The target is a LysM domain-containing protein from Bacillaceae.

Target sequence (possibly one domain of the protein): MVVIVVEQSKHVLRAYKIKRGDTVCSIAREFNISIISILKVNQHKNPKQLTIGDTLAVPMEELA

Starting nanobody, numbered sequentially along its chain: QLQLVESGGGLVQAGGSMRLSCAASGTSKIADMGWHRQAPGKQRELVARIDDKGTYYDDSVKGRFTISRDNTKNTVYLQMNSLKVEDTAVYYCAALVHDPDDPLILYEYWGQGTQVTVSS

Every structure and outcome here is a prediction model's reading of the interface, with no laboratory measurement behind it.

## Mutant 1

Q: What happens with aspartate in place of Pro103, glycine in place of Glu108 and threonine in place of Tyr109, all in the binder's CDR3?

A: Predicted binding is reduced, and the starting design stays. Pro103 only grazes target Ala15, but Glu108 pairs its backbone with target His11, and Tyr109 rests against target Gln8 and Lys10. The mutant cannot be placed reliably on the target. Flexible glycine and the missing ring may loosen this stretch, though the replacements cannot be judged separately.

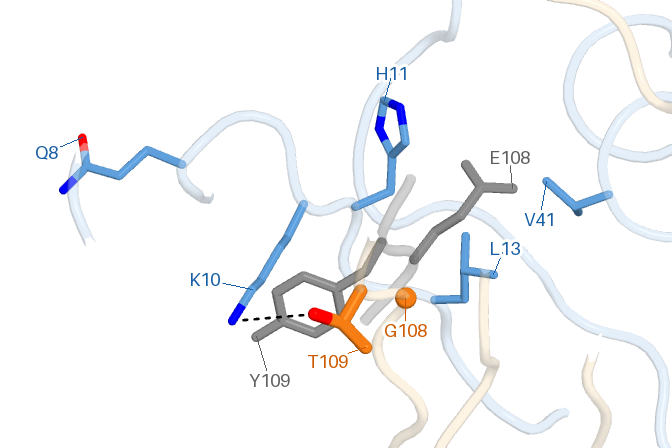
Glycine in place of Glu108 and threonine in place of Tyr109 near target Gln8, Lys10 and His11, with old side chains gray, new ones orange and target residues blue. Dashes in these pictures mark polar contacts in a single prediction; some don't hold up in repeat predictions, and the text doesn't count them.

## Mutant 2

Q: How does CDR3 fare with tryptophan in place of His98 and leucine in place of Glu108?

A: Predicted binding is improved, making this the best design so far. His98 has no lasting contact, whereas the larger Trp98 reaches target Ala15 and Thr55. Leu108 keeps the backbone bond to target His11 but gives up glutamate's additional hydrogen bond, and binder Leu106 leaves target Leu13. Added nonpolar surface at either position could explain the gain.

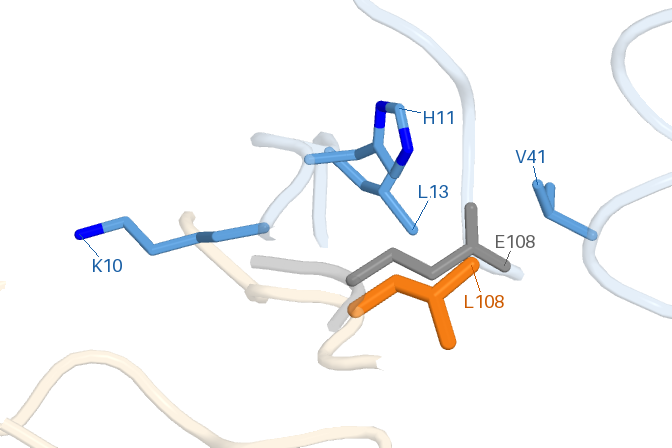
Leucine in place of Glu108, near target His11, Leu13 and Val41.

## Mutant 3

Q: What does valine in place of the binder's Leu108 do?

A: The mutant is predicted to bind more weakly, so leucine stays. Valine keeps the backbone bond to target His11, and both it and binder Leu106 gain contact with target Leu13. These contacts do not explain the loss.

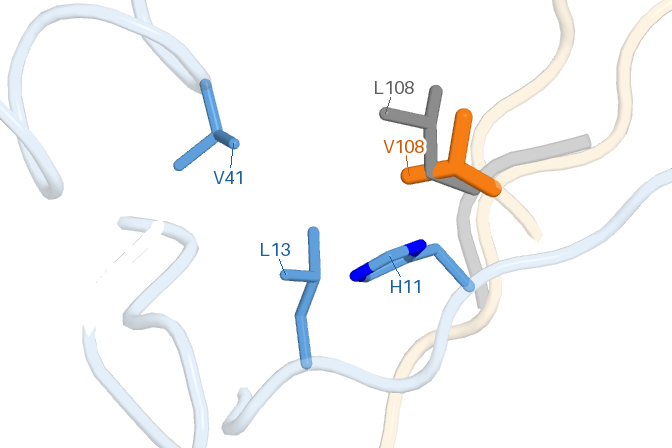
Valine in place of Leu108, beside target His11, Leu13 and Val41.

## Mutant 4

Q: What follows from phenylalanine in place of Ala31, in CDR1?

A: Predicted binding is stronger, and Phe31 is carried forward. Alanine makes no steady contact, while the ring lies against Thr55 on a target strand, plausibly bridging a gap. Binder Leu96 and Leu108 also settle against target Leu13 and His11 respectively, although binder Leu46 leaves target His44 and Trp98 leaves Thr55.

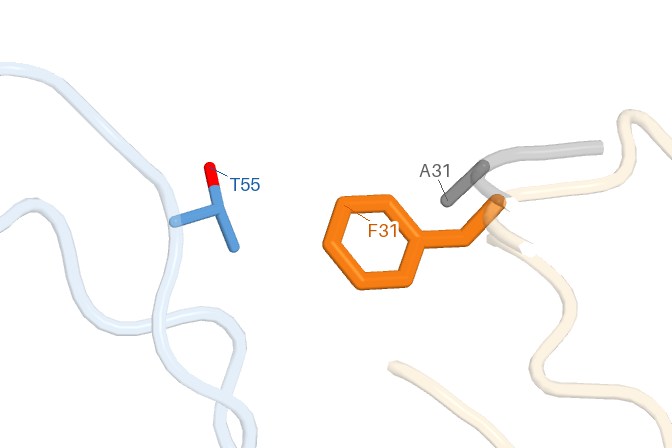
Phenylalanine in place of Ala31, beside target Thr55.

## Mutant 5

Q: What is the effect of threonine in place of Leu96, in CDR3?

A: Predicted binding is about the same, and Leu96 stays. Leucine sits against target Leu13, which the smaller, more polar threonine only brushes. Binder Leu106 and Leu108 take up contact with Leu13, and Leu46 returns to target His44, perhaps compensating.

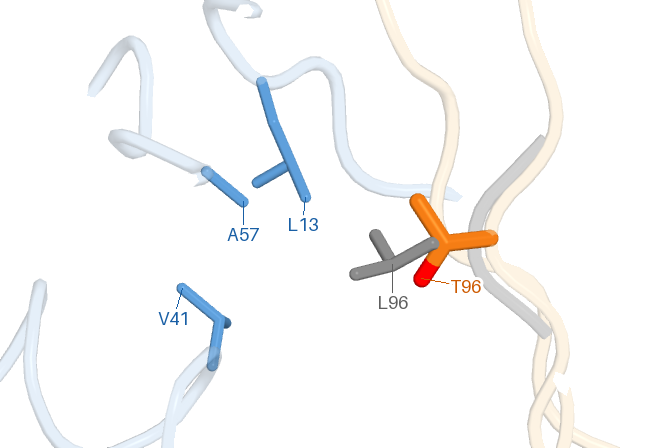
Threonine in place of Leu96, near target Leu13, Val41 and Ala57.

## Mutant 6

Q: How does valine in place of Leu104, in CDR3, compare?

A: Predicted binding is weaker, so the replacement is dropped. Both residues form a backbone hydrogen bond with target Ala15. Elsewhere, binder Asp32 loses its bond to target His44. Valine's branching next to the backbone may suit this spot poorly, but the contacts give no clear reason.

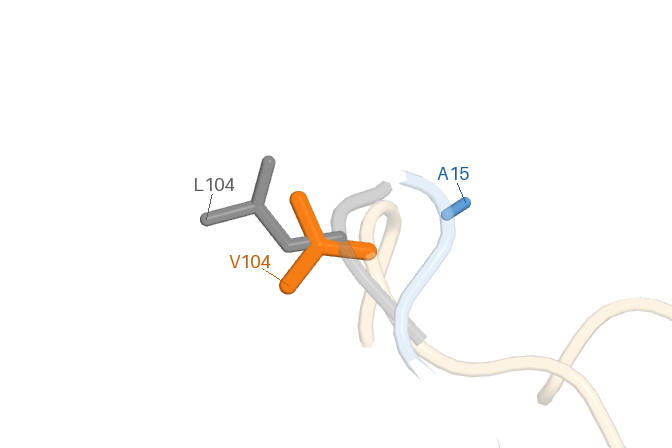
Valine in place of Leu104, beside target Ala15.

## Mutant 7

Q: What if the binder has alanine in place of Phe31, serine in place of Asp32 and glutamate in place of Leu108?

A: Predicted binding is reduced, and none is kept. CDR1 loses both the ring against target Thr55 and Asp32's hydrogen bond to target His44. Glu108 trades packing against target His11 for a hydrogen bond, and binder Leu96 leaves target Leu13. Since Phe31 helps by itself in mutant 4, its removal probably contributes.

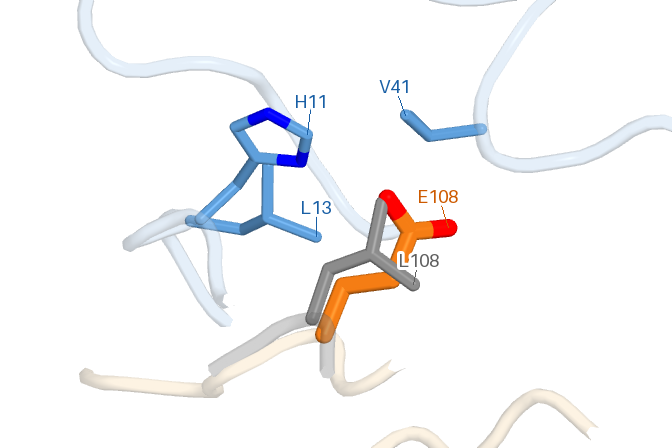
Glutamate in place of Leu108, near target His11, Leu13 and Val41.

## Mutant 8

Q: What comes of glycine in place of Arg49, in CDR2?

A: This mutant is predicted to bind far more weakly, and Arg49 stays. Arginine's long side chain lies against His44 in a target loop, and glycine has nothing to offer there. Binder Leu96 also shifts from target Leu13 to Ala57, suggesting that Arg49 helps seat the wider interface.

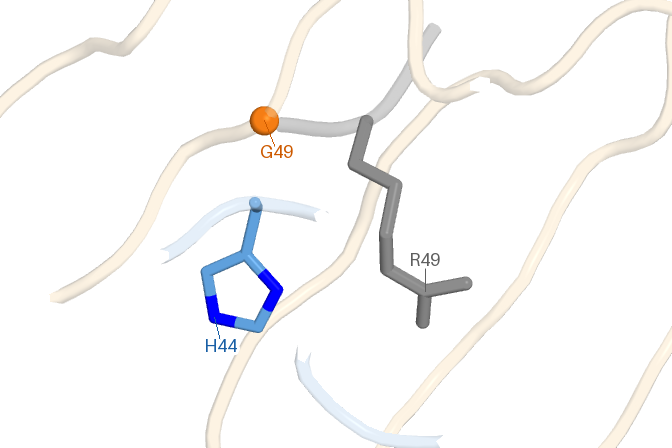
Glycine in place of Arg49, beside target His44.

## Mutant 9

Q: How do tyrosine in place of Lys53 (CDR2) and tryptophan in place of Tyr107 (CDR3) perform together?

A: Predicted binding is much weaker, so neither is kept. Lys53 forms a salt bridge with target Asp54, which uncharged tyrosine hardly reaches. Trp107 retains the contacts with target Lys10 and Val12 and adds His11. The lost charge pair is a likely cause, although the bulkier ring at 107 may also carry a cost.

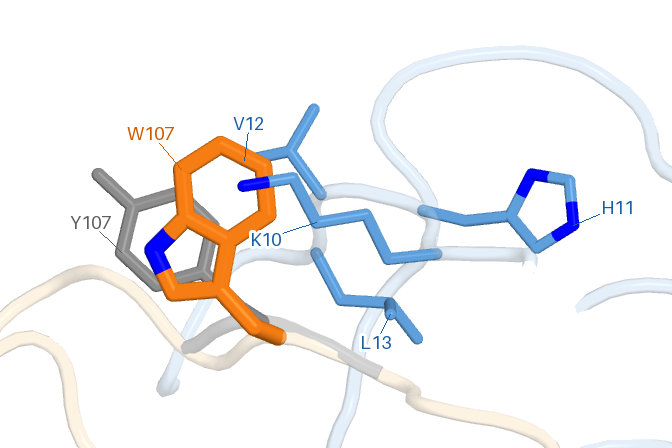
Tryptophan in place of Tyr107, near target Lys10, His11 and Val12.

## Mutant 10

Q: What results from asparagine in place of Ser28 in CDR1, with isoleucine in place of Leu96 and aspartate in place of Leu104 in CDR3?

A: The mutant is predicted to bind more tightly and becomes the best design so far. Position 28 still has no steady contact, Ile96 still meets target Leu13, and Asp104 preserves the backbone bond to target Ala15. Binder Leu106 and Leu108 now join in around Leu13. This hydrophobic cluster may explain the gain, but no single replacement can be credited.

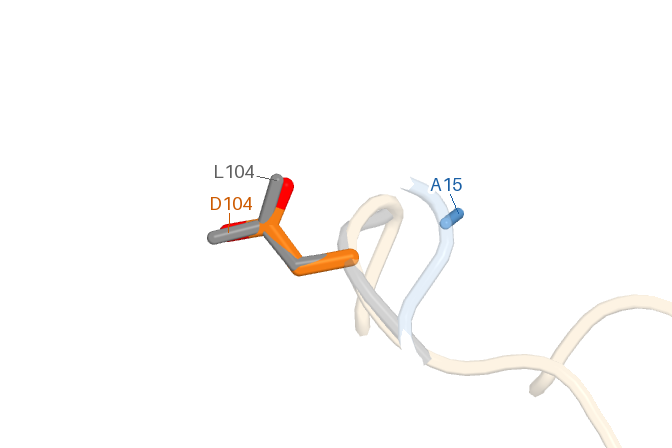
Aspartate in place of Leu104, beside target Ala15.

## Mutant 11

Q: What does arginine in place of Tyr56, in CDR2, do?

A: Predicted binding is reduced, and Tyr56 stays. Either side chain lies against target His44, and binder His36 even gains a hydrogen bond to target Gln43. The contacts leave the loss unexplained, though a neutral ring may suit histidine better than a flexible cation does.

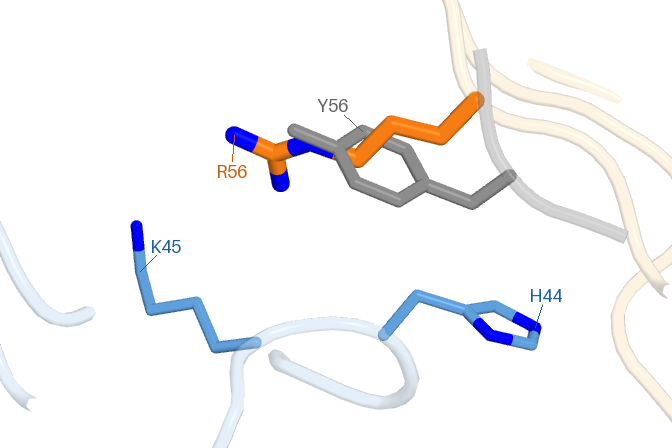
Arginine in place of Tyr56, near target His44 and Lys45.

## Mutant 12

Q: How does the binder fare with leucine in place of Tyr56 and tryptophan in place of Pro103?

A: It is predicted to bind more weakly, and both are dropped. Leu56 touches target Gln43 as well as His44, while Trp103, like proline, merely skims target Ala15. Binder Asp32 loses its bond to His44. The cost could lie in removing the ring at 56 or proline's rigidity at 103.

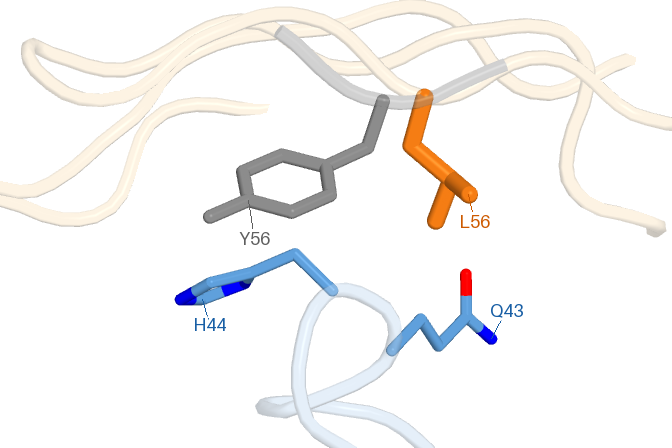
Leucine in place of Tyr56, beside target Gln43 and His44.

## Mutant 13

Q: What happens with leucine in place of the binder's Asp104?

A: Predicted binding is essentially unchanged, and Asp104 stays. The bond to target Ala15 uses the backbone, which both residues supply. The gain in mutant 10 therefore probably comes from Ile96 or Asn28, of which only Ile96 steadily contacts the target.

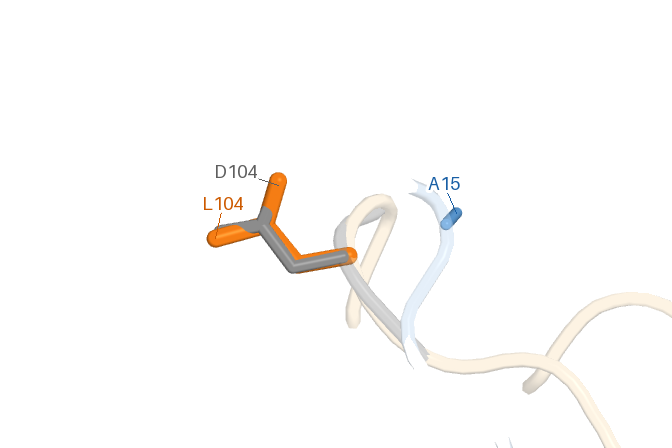
Leucine in place of Asp104, beside target Ala15.

## Mutant 14

Q: What about histidine in place of Tyr56 in CDR2, with tryptophan in place of Ile105 in CDR3?

A: Predicted binding stays about level, so neither is adopted. His56 keeps contact with target His44 and hydrogen-bonds to the backbone of Gln43. Where Ile105 only brushes the target, Trp105 covers its Val12, Leu13, Arg14 and Met60. Binder Asp32 loses its bond to His44. A broader footprint need not mean stronger predicted binding.

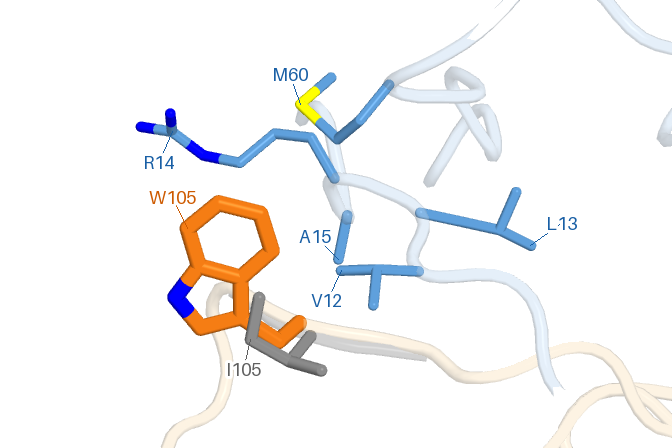
Tryptophan in place of Ile105, near target Val12, Leu13, Arg14 and Met60.

## Mutant 15

Q: What if the binder carries glycine in place of Asp32, leucine in place of Ile96 and glycine in place of Tyr107?

A: Predicted binding is greatly reduced, and the best design so far stands. Tyr107's packing against target Lys10 and Val12 disappears, Leu96 scarcely reaches target Leu13, and binder Leu106 and Leu108 lose packing too. Gly32 gives up the bond to target His44, while binder Arg49 and Leu46 gain hydrogen bonds to His44 and Gln43 respectively. A loosened CDR3 seems the likeliest explanation.

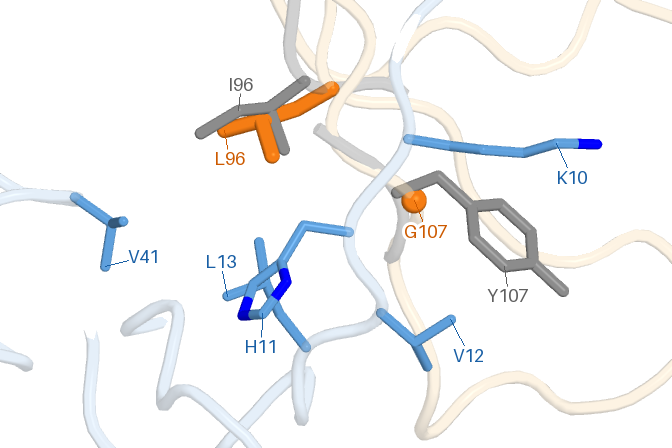
Glycine in place of Tyr107 and leucine in place of Ile96, near target Lys10, Val12 and Leu13.

## Mutant 16

Q: How does the binder respond to valine in place of Phe31, glycine in place of Asp51 and leucine in place of Tyr107?

A: Predicted binding is far weaker, and all are discarded. Val31 falls short of target Thr55, Gly51 in CDR2 lacks aspartate's hydrogen bond to target His44, and Leu107 holds target Val12 but not Lys10. Each smaller side chain loses something, so the cost may be shared.

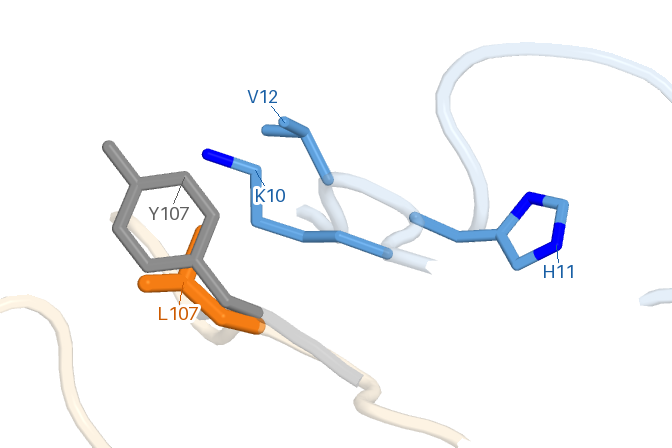
Leucine in place of Tyr107, near target Lys10, His11 and Val12.

## Mutant 17

Q: What follows from tyrosine in place of Asp51, isoleucine in place of Leu106 and aspartate in place of Leu108 in the binder?

A: The mutant is predicted to bind much more weakly and is set aside. Before the change, Asp51 bonds to target His44, Leu106 nestles among target Leu13, Ala15 and Ala57, and Leu108 covers target His11 and Leu13. No dependable arrangement emerges afterwards. A charge beside hydrophobic Leu13, altered branching at 106 and bulk at 51 are all possible causes.

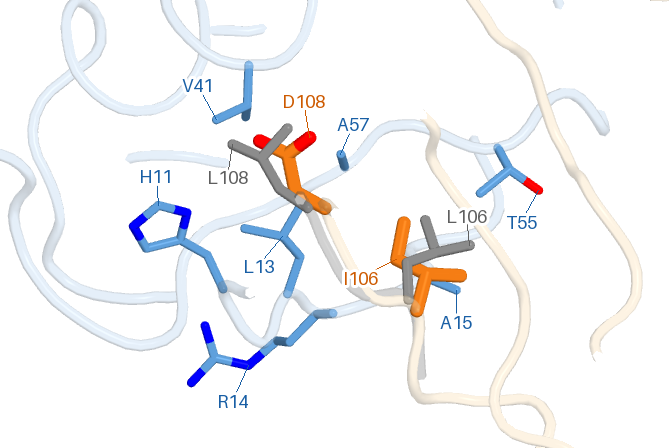
Isoleucine in place of Leu106 and aspartate in place of Leu108, near target His11, Leu13, Ala15 and Ala57.

## Mutant 18

Q: What do glutamine in place of Tyr56, threonine in place of Trp98 and histidine in place of Leu106 do to the binder?

A: Predicted binding is sharply reduced, and none is retained. The replacements remove the rings against target His44 and Ala15 and put a polar group by target Leu13. Lost nonpolar packing is a reasonable guess, but the modelled complex is too uncertain to show new contacts.

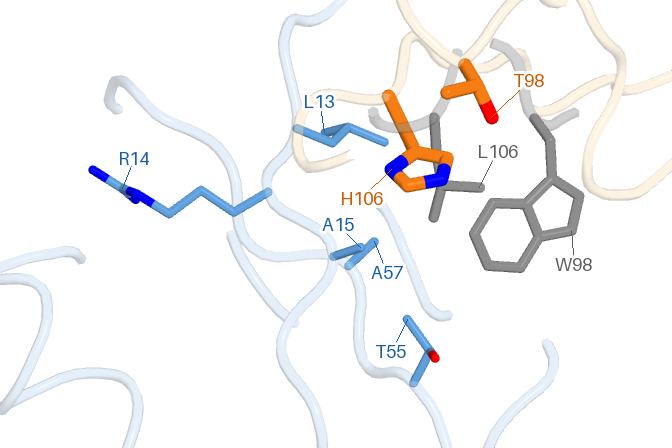
Histidine in place of Leu106 and threonine in place of Trp98, near target Leu13, Ala15, Thr55 and Ala57.

## Mutant 19

Q: What is the effect of alanine in place of Asp32, in CDR1?

A: Predicted binding is improved, and Ala32 is kept. Aspartate's hydrogen bond to target His44 disappears, and alanine makes no steady contact. Instead, binder Arg49 bonds to His44 and the backbone of framework Leu46 bonds to target Gln43, as with Gly32 in mutant 15. Binder Leu106 leaves target Ala57. Removing the carboxylate may free Arg49 to engage the target loop more favorably.

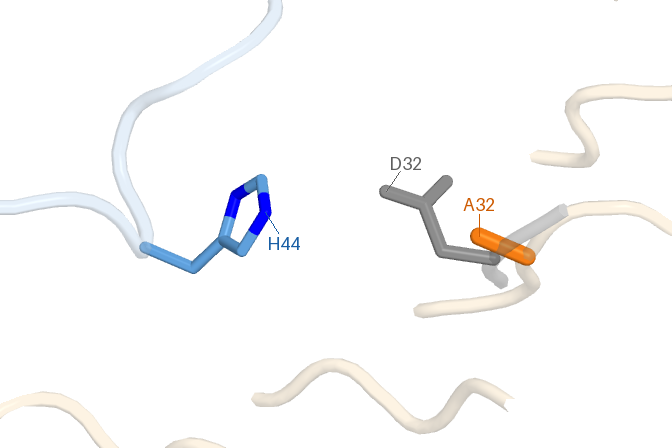
Alanine in place of Asp32, beside target His44.

## The resulting design

Mutant 19 is the best design overall, with a confidently modelled interface and far stronger predicted binding than the start. It carries Asn28, Phe31, Ala32, Ile96, Trp98, Asp104 and Leu108.

Final sequence: QLQLVESGGGLVQAGGSMRLSCAASGTNKIFAMGWHRQAPGKQRELVARIDDKGTYYDDSVKGRFTISRDNTKNTVYLQMNSLKVEDTAVYYCAAIVWDPDDPDILYLYWGQGTQVTVSS

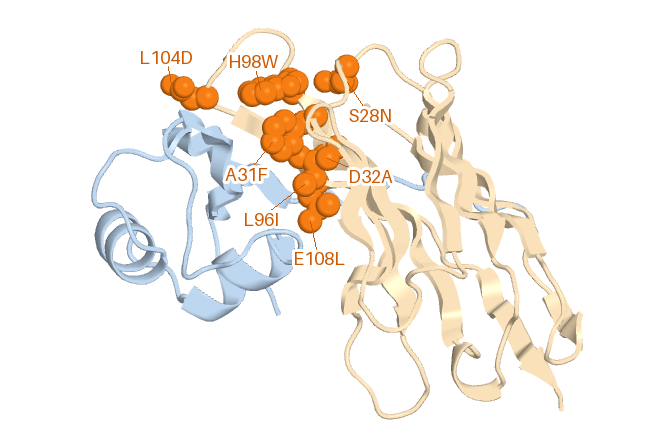
The whole final complex, with the target pale blue, the binder pale orange and side chains that differ from the start as orange spheres.

## What this target wants

The predictions favor a CDR3 whose backbone at 104, 106 and 108 pairs with the target strand at Ala15, Leu13 and His11. Hydrophobic Ile96, Leu106 and Leu108 surround target Leu13, while position 104 accepts leucine or aspartate. Aromatic side chains flank this core: Phe31 on target Thr55, Trp98 on Ala15, Tyr107 on Lys10 and Val12, and Tyr109 on Lys10.

At the target's Gln43 and His44, the predictions favor binder Arg49 and Tyr56, supported by Leu46, with small, uncharged alanine at 32. Binder Lys53 supplies a positive charge opposite target Asp54.

The clearest things to avoid are glycine at 49, arginine at 56 and valine at 104 or 108, each of which weakens predicted binding by itself. With less certainty, because they appear only in combinations, the predictions also disfavor losing Asp51 or Lys53, shrinking Tyr107, and placing polar residues at 106 or 108.